Client: My target is a bacterial DUF4123 domain-containing protein, possibly just one domain of it, and I have a 66-residue minibinder to start from.

Target: MTYLISPAEPTALKIKLAPLVKQLQAQWQPIEIRPIDQLQRAYSLEWTILINQRRLEGLLERNGQSIVLDGQLSDCAQFALWLRALIDPQYQLFFYDQGYSADIELREGITATEIVHRFSRWQTSEFPVFQLPFSPPKDTRPPAMPPHGSQLPGVVAI

Starting binder: QNIPPSSSNAAFRLKSAKELKKYGGVEPRPIHTRDYAYLELRYPDGRIEQVGDEEAEEIVRRLKAQ

Modelled complex:
């Protein structure tokens, strides 16, 4: 599942690549870290760690303000609290799901349990959902309508 | 269409997504791959558009002007 750590609006915050690499290497072993040198790419750094014996992947956005996480909710929450502690408390940071259906501020004193509770209740994935052996009917209806006006005159190739 | 628009500012994407939901009835969805980040906009008529930071800001401005 993909989560984000970001200010709510652009700020002066800049998470610097070299200090972040140093802190990542100090905290997690084993770790894979790869700088991304292509300036057209949205990210400047990629890492993979083990946390709670599970894989967590992270990306630093090139502007240094936001981090994308891919992993289990509880692991991403623990990582987010570690990261919050490294960033100057004057900068507000929020934890988001990729769909922006929920958010929570990483305020002083917040716990991983609070983060997990906020997002788990919304997803209902924390408890097994027992489905009956009854299969739902297949919905195989194709899209009925082509888009109108989707072709513009003068979209000329080169 | 082979290379999606680029966005390198998640805070701006989040702000634009909230604004788009508020004003336009558009369903914004951030897309994050290892290479690209952008907004996917789903319109009520089923049209899908992929936008970067500048295009998203322009769409927000148009919707606010209505």
């Amino acid at each position: 599942m993909t989560y984000l750590i970001s200010p709510a609006e652009p700020t002066a915050l800049k998470i610097k690549l070299a200090p972040l690499v140093k802190q990542l290497q100090a905290q997690w072993q084993p770790i894979e870290i790869r700088p991304i040198d292509q300036l057209q790419r949205a990210y400047s750094l990629e890492w993979t760690i083990l946390i709670n014996q599970r894989r967590l992947e992270g990306l630093l956005e090139r502007n240094g303000q936001s981090i994308v996480l891919d992993g289990q909710l509880s692991d991403c929450a623990q990582f987010a609290l570690w990261l919050r502690a490294l960033i100057d408390p004057q900068y507000q940071l929020f934890f988001y799901d990729q769909g922006y259906s929920a958010d929570i501020e990483l305020r002083e004193g917040i716990t991983a349990t609070e983060i997990v509770h906020r997002f788990s209740r919304w997803q209902t994935s924390e408890f097994p959902v027992f489905q009956l052996p009854f299969s739902p009917p297949k919905d195989t209806r194709p899209p009925a309508m082509p888009p109108h006006g989707s072709q513009l005159p003068g979209v000329v190739a080169i | 269409q082979n290379i999606p628009p680029s966005s390198s500012n998640a805070a701006f994407r989040l702000k634009s997504a909230k604004e788009l939901k508020k004003y336009g009835g558009v369903e914004p969805r951030p897309i994050h791959t290892r290479d690209y980040a952008y907004l996917e906009l789903r319109y009520p008529d089923g049209r899908i558009e992929q936008v970067g930071d500048e295009e998203a800001e322009e769409i927000v401005r148009r919707l606010k002007a209505q």

Which site are we considering?

Consultant: A surface of strands and loops, including target residues L4, E9, R41, Y43, E61, V68 and Y96 to D103. The structures and outcomes here are all computational predictions, not measurements. Each variant is compared with the template, the best binder up to that point.

Client: Does Y36L damage binding to the target?

Consultant: It does; predicted binding suffers. Neither the starting binder nor this loop variant has a reliable placement on the target, so contacts can't say why.

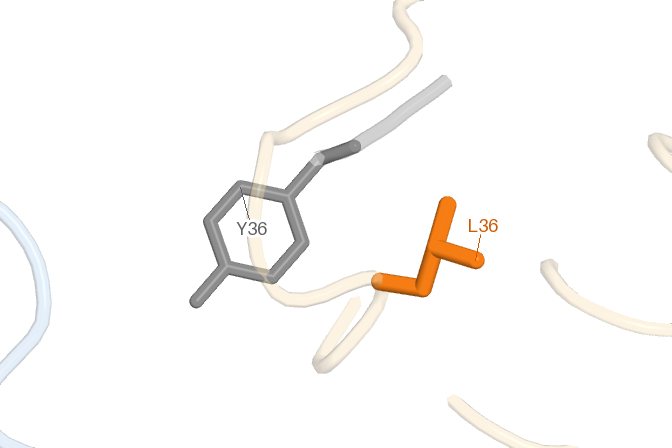
Y36L, with no target residue close enough to draw; close-ups show old side chains in gray, new ones in orange and target residues in blue. The close-ups each come from a single predicted structure, whose polar contacts are dashed; the text counts only contacts that most of the models share.

Client: Does T33M favour or disfavour binding?

Consultant: It disfavours binding in the model. This loop position becomes longer and more hydrophobic, but the binder's placement stays uncertain.

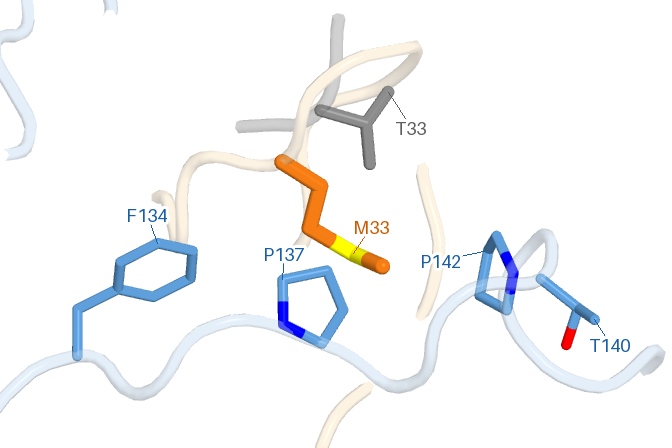
T33M with target F134, P137, T140 and P142.

Client: Is R13S/L14V worth pursuing?

Consultant: No, it is predicted to bind worse. Both side chains in the first helix shrink, and there is still no dependable interface to interpret.

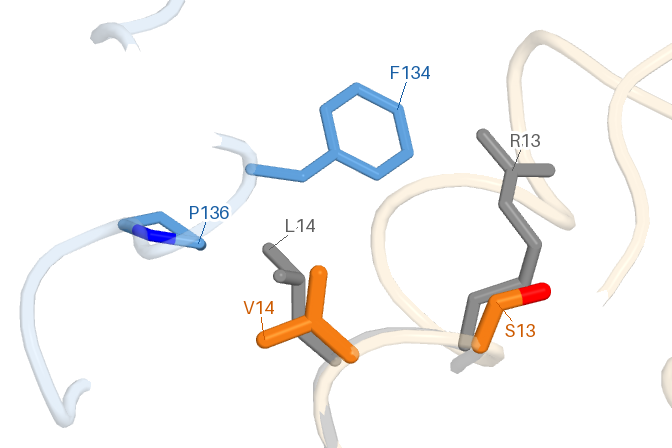
R13S/L14V with target F134 and P136.

Client: Does A37E retain less affinity than the template?

Consultant: Yes, less is expected. It adds negative charge to the second strand, but with the binding mode unresolved, I can't identify a cause.

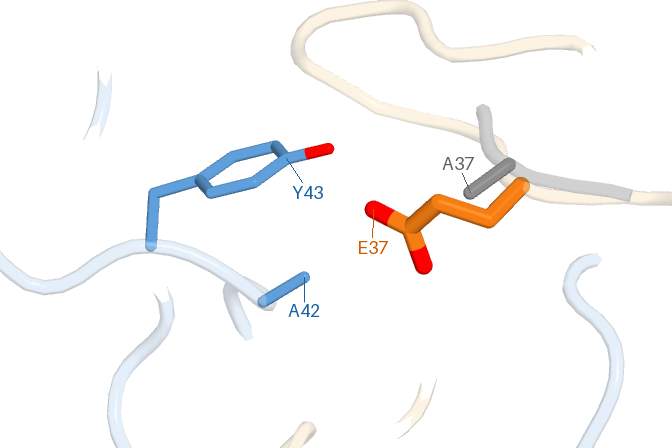
A37E with target A42 and Y43.

Client: Quick sanity check on A11L/I31N: gain, loss, or wash?

Consultant: A predicted loss. The first helix gains a hydrophobic side chain and the first strand loses one, without settling where the binder sits. The starting sequence remains the template.

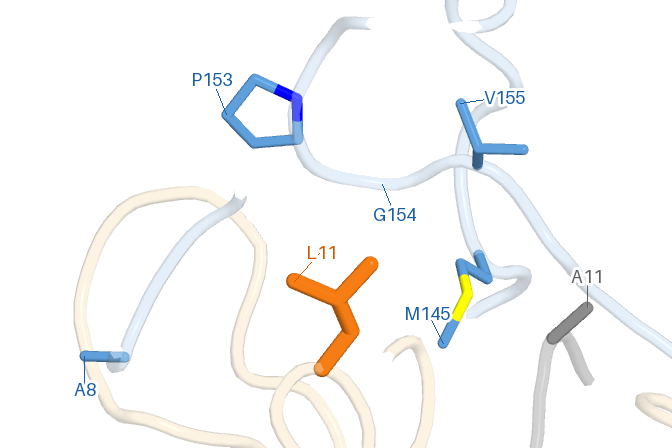
A11L/I31N, showing position 11 with target A8, M145 and P153 to V155.

Client: How would you characterise the impact of L14R/K18R on the bound state?

Consultant: The modelled bound state is greatly stabilised, and this becomes the template. A well-defined pose appears, with binder R14 lying against target Y96 and Y100 and forming a salt bridge with D103. Arginine can offer a broad surface to aromatic rings and a positive charge to an acid. Binder R18 makes no consistent contact, so R14 is the likelier cause, though neither substitution is tested alone.

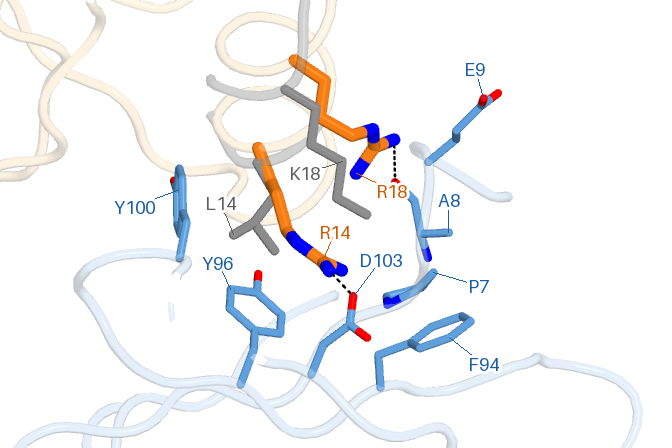
L14R/K18R with target residues including F94, Y96, Y100 and D103.

Client: Does S8Y/K15N damage binding?

Consultant: It doesn't; predicted binding improves, and both are carried forward. In the binder's loop, S8 only grazes the target, whereas Y8 rests against target R41, A42 and E61 and hydrogen-bonds through its backbone to N63. On the helix, K15's contact with target E9 gives way to hydrogen bonds from N15 to E9 and the A8 backbone. Binder N9 also picks up target P10 and Q65, while binder A11 leaves P10. Either substitution could be responsible.

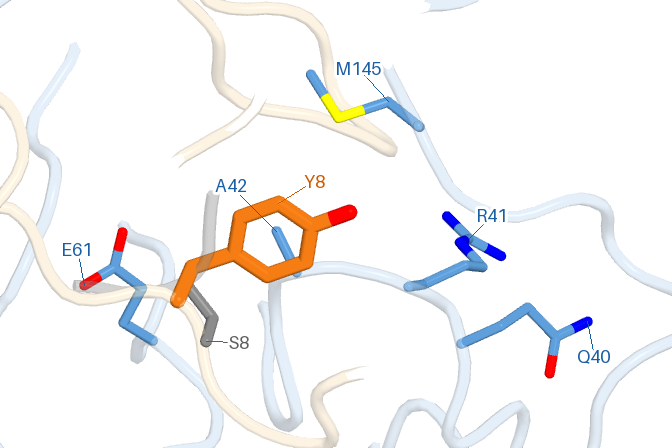
S8Y/K15N, showing position 8 with target Q40, R41, A42 and E61.

Client: Does P30F favour or disfavour binding?

Consultant: It favours binding in the prediction and joins the template. In the binder's first strand, P30 touches only target Y100. F30 reaches T2, L4, V68 and Q98 as well, and forms a backbone-to-backbone hydrogen bond with Q98. Phenylalanine supplies both a large nonpolar ring and the backbone NH that proline lacks, and both plausibly help.

The pose shifts, bringing binder K21 and P28 to target Y100 and binder R29 to Q98. Binder N9 loses its recent contacts, and N15 its bond to target E9.

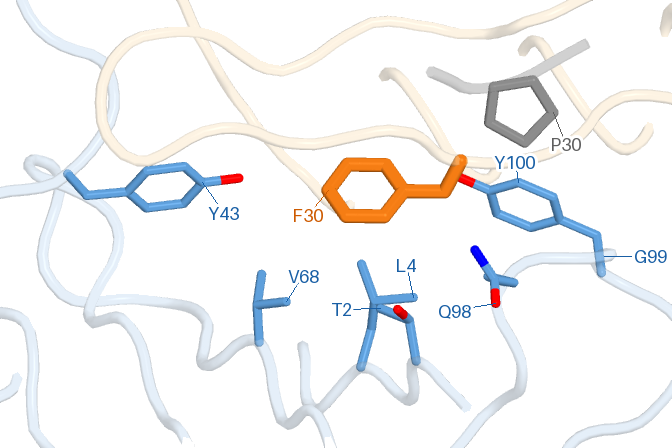
P30F with target T2, L4, V68, Q98 and Y100.

Client: Is A17F worth pursuing?

Consultant: No, it is expected to bind far worse. Binder A17, on the helix, already sits against target Y100. F17 adds G99, but the binder moves: its Y8 leaves target A42, F12 leaves P10, and A10 loses its backbone bond to E61. New contacts form elsewhere, yet the ring is probably too bulky for the existing fit.

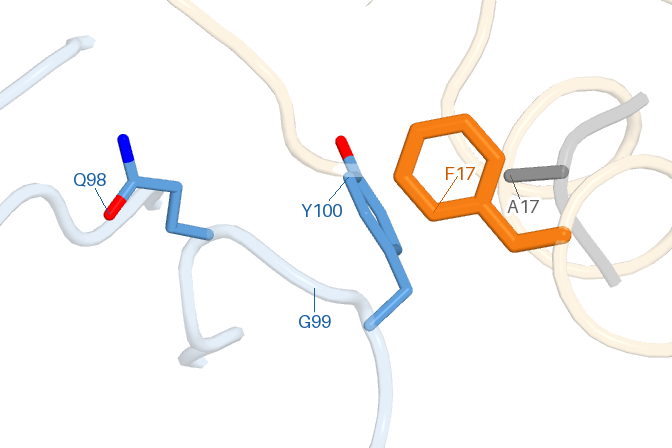
A17F with target Q98, G99 and Y100.

Client: Does A11K/R14Y retain less affinity than the template?

Consultant: Yes, far less by prediction. Binder K11 keeps alanine's contact with target E9 and adds a backbone bond to A8. Binder Y14 still meets target Y96 and Y100 but cannot form the D103 salt bridge. The pose shifts, again costing contacts with target A42, P10 and E61. I can't divide the blame between the substitutions.

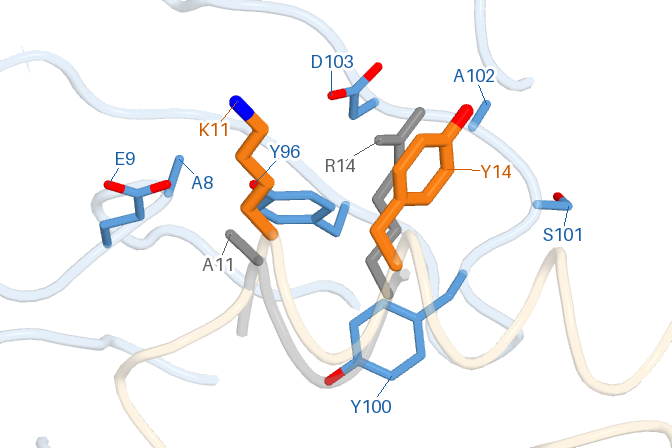
A11K/R14Y with target A8, E9, Y96, Y100 and D103.

Client: A11Q: gain, loss, or wash?

Consultant: A loss, as modelled. Binder A11 touches just target E9, while Q11 spreads across P7 to P10 and hydrogen-bonds to Q65. Those extra contacts don't explain the decline, though a small side chain may simply fit better beside this loop.

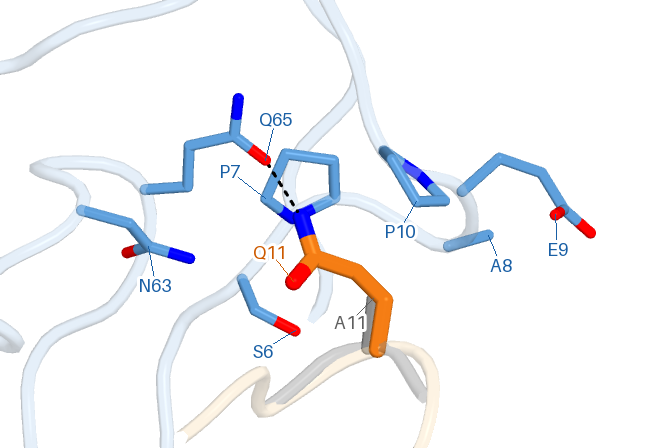
A11Q with target S6 to P10, N63 and Q65.

Client: What does N9T/R34Y do to the bound state?

Consultant: It is predicted to destabilise it. Binder position 9 only skims the target either way. Binder R34 forms a salt bridge with target E46, despite lying near the target's own positive R34. Tyrosine removes both attraction and repulsion and leans on target R41 instead. The pose moves, and contacts with target A42, P10 and E61 drop away. The lost bridge may matter, but this pair doesn't isolate it.

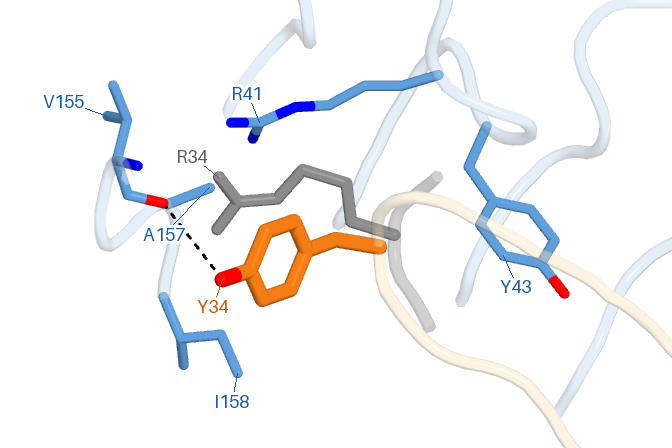
N9T/R34Y, showing position 34 with target R41, Y43 and V155.

Client: Does F12W damage binding?

Consultant: It doesn't; predicted binding is about the same, and the template keeps F12. Despite a shift in pose, either ring on the binder's helix rests against target P10. Proline pairs well with aromatic faces, and the larger one apparently adds little.

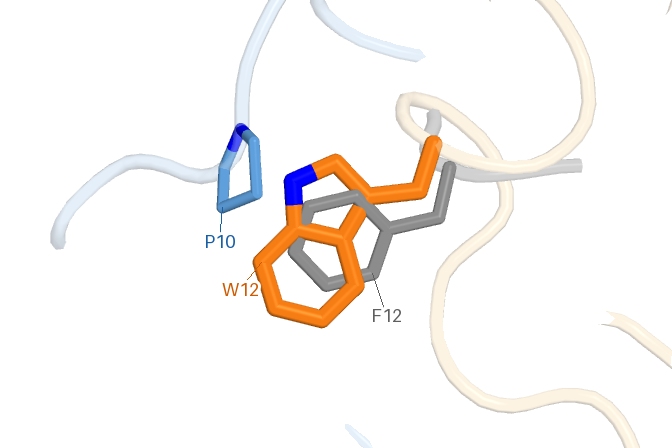
F12W with target P10.

Client: Does L39D favour or disfavour binding?

Consultant: It strongly disfavours binding in the model. Binder L39, in the second strand, gives target Y100 a hydrophobic neighbour. D39 still touches that tyrosine and even hydrogen-bonds to it, but the binder shifts, losing the Y8 contact with target A42 and the A10 bond to E61. The new bond probably can't repay the cost of partly burying a charge.

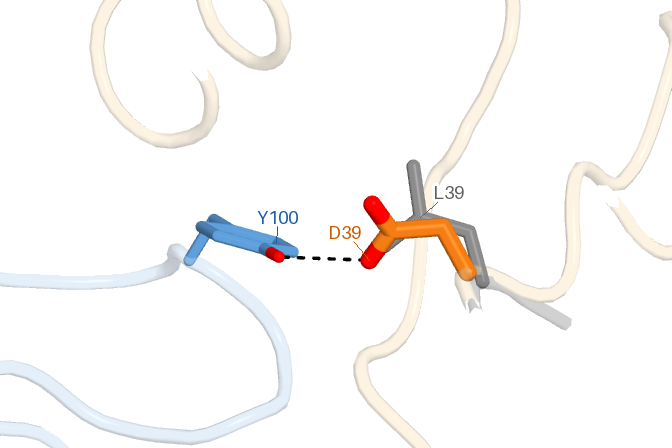
L39D with target Y100.

Client: Is R13S/A17F worth pursuing?

Consultant: No, its computed binding is far worse. Binder R13 forms a salt bridge with target E61, whereas serine makes no lasting contact. F17 spreads from target Y100 onto Y96, Q98 and G99, while binder K21 and P28 lose Y100 in the altered pose. A17F alone is already very costly in the predictions, so this says little about the bridge's value.

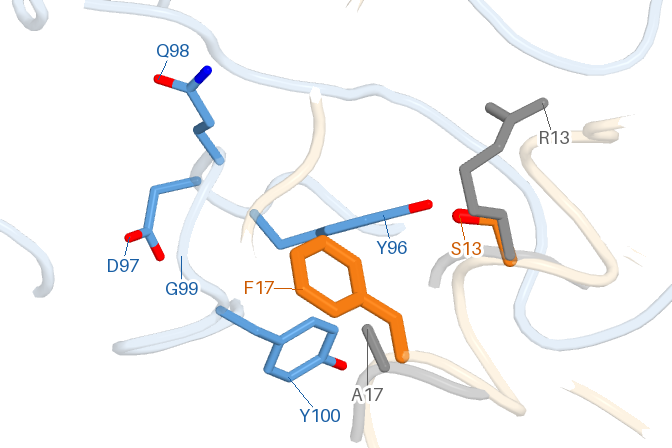
R13S/A17F with target Y96 to Y100.

Client: Does Y8L/R14W retain less affinity than the template?

Consultant: No, it is expected to retain about the same, so the template stands. Binder L8 only brushes target E61 and N63, giving up tyrosine's contact with A42, and binder A10 loses its E61 bond. W14 forfeits the salt bridge but still touches target Y96, Y100 and D103, adding A8 and F94. Its broader surface may offset the losses; either way, the bridge appears replaceable in this combination.

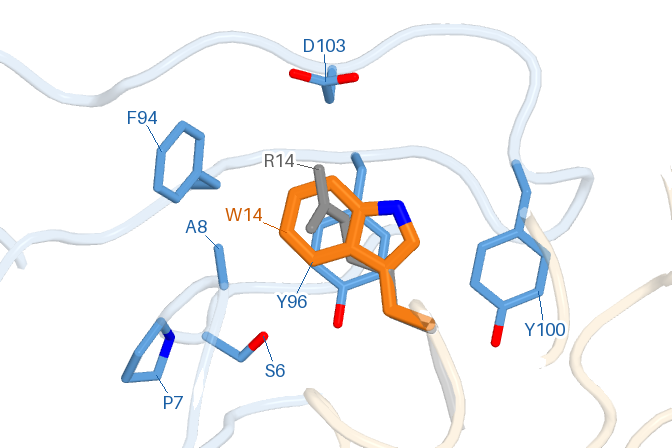
Y8L/R14W, showing position 14 with target A8, F94, Y96, Y100 and D103.

Client: And D35W: gain, loss, or wash?

Consultant: A large predicted loss. In the binder's loop, D35 forms a salt bridge with target R41 and a backbone-to-backbone bond with A42. Tryptophan keeps neither and finds no stable partner. The pose changes, and binder R13 loses its bridge to target E61. A compact acid seems well matched to this positively charged spot.

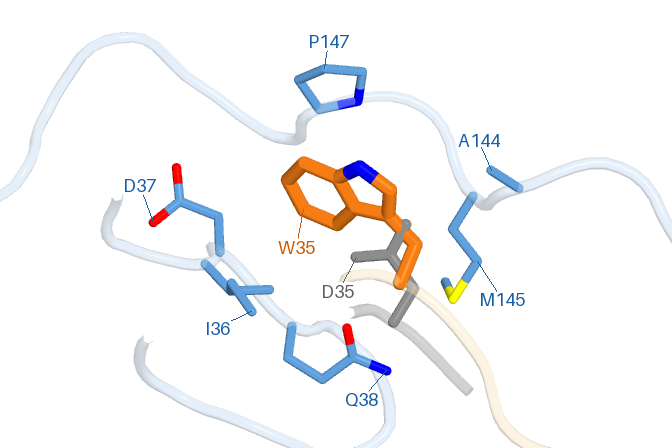
D35W with target I36, D37, Q38 and M145.

Client: How would you characterise the impact of Y8A/P28I?

Consultant: The predicted bound state is sharply destabilised. Binder A8 trades tyrosine's contacts with target A42 and E61 for a backbone bond to S66. Binder P28 sits against target Y100, which I28 only skims. As the pose moves, binder F30 loses target T2 and binder A10 its E61 bond. Both positions give up close contact, so either could drive the decline.

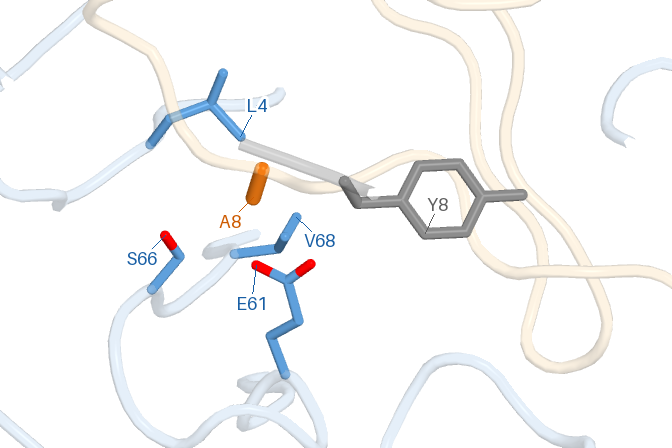
Y8A/P28I, showing position 8 with target L4, E61, S66 and V68.

Client: Does N9E/F30Q damage binding?

Consultant: It does; modelled binding suffers badly. Binder E9 engages target P10, Q65 and the T11 backbone more closely than asparagine does. Binder Q30 keeps the backbone bonding to target Q98 and hydrogen-bonds to Y100, but loses the ring's contacts with T2 and V68. In the shifted pose, binder H32 loses its bond to target D70, and binder Y8 leaves A42. I suspect backbone pairing cannot replace the nonpolar ring, though N9E may contribute.

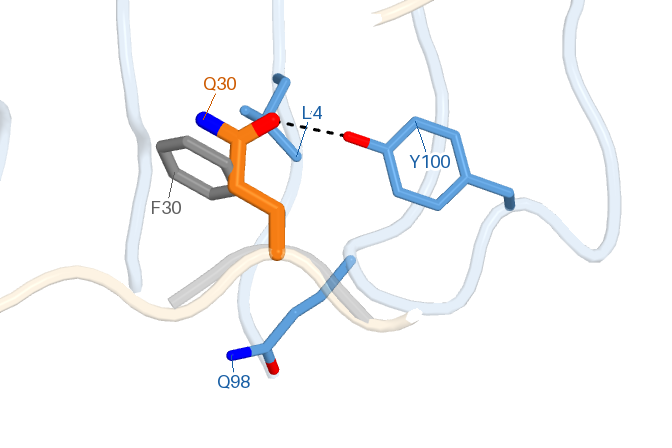
N9E/F30Q, showing position 30 with target L4, Q98 and Y100.

Client: Which design comes out best overall?

Consultant: The one carrying S8Y/L14R/K15N/K18R/P30F. It is predicted to bind far better than the start, with a confidently modelled interface.

Final binder: QNIPPSSYNAAFRRNSARELKKYGGVEPRFIHTRDYAYLELRYPDGRIEQVGDEEAEEIVRRLKAQ

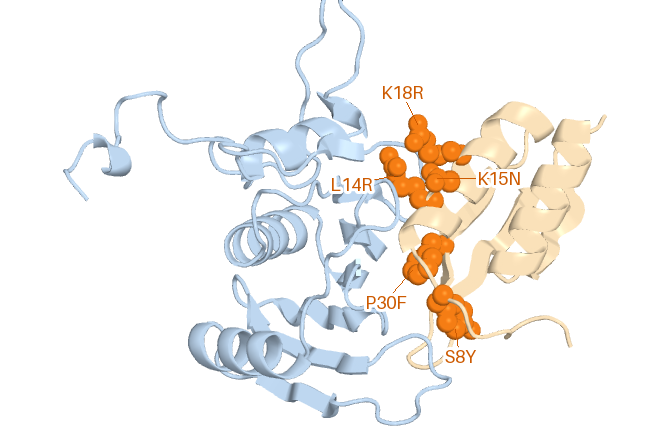
The final complex, with the target pale blue, the binder pale orange and side chains that differ from the start as orange spheres.

Client: So what does this target want from a binder?

Consultant: The predictions favour surrounding target Y100 with the binder's helix and strands. That means a long or broad side chain at 14, arginine or possibly tryptophan, a small one at 17 and a hydrophobic one at 39, supported by K21 and P28. They also favour phenylalanine at 30, covering target L4 and V68 while its backbone pairs with Q98.

Around that centre, they favour keeping binder Y8 against target A42, a small residue at 11, and an aromatic ring at 12 against target P10. Among the charge pairs, binder D35 with target R41 has the clearest support. Binder R13 with target E61 and binder R34 with target E46 are only changed alongside other substitutions, and the hydrogen bond from binder H32 to target D70 is never tested directly.

The predictions argue against bulk at 17, negative charge at 39, tryptophan at 35 and, less directly, a polar side chain at 30. Extra local contacts alone are a poor guide, especially when the binder shifts and gives up others across the interface.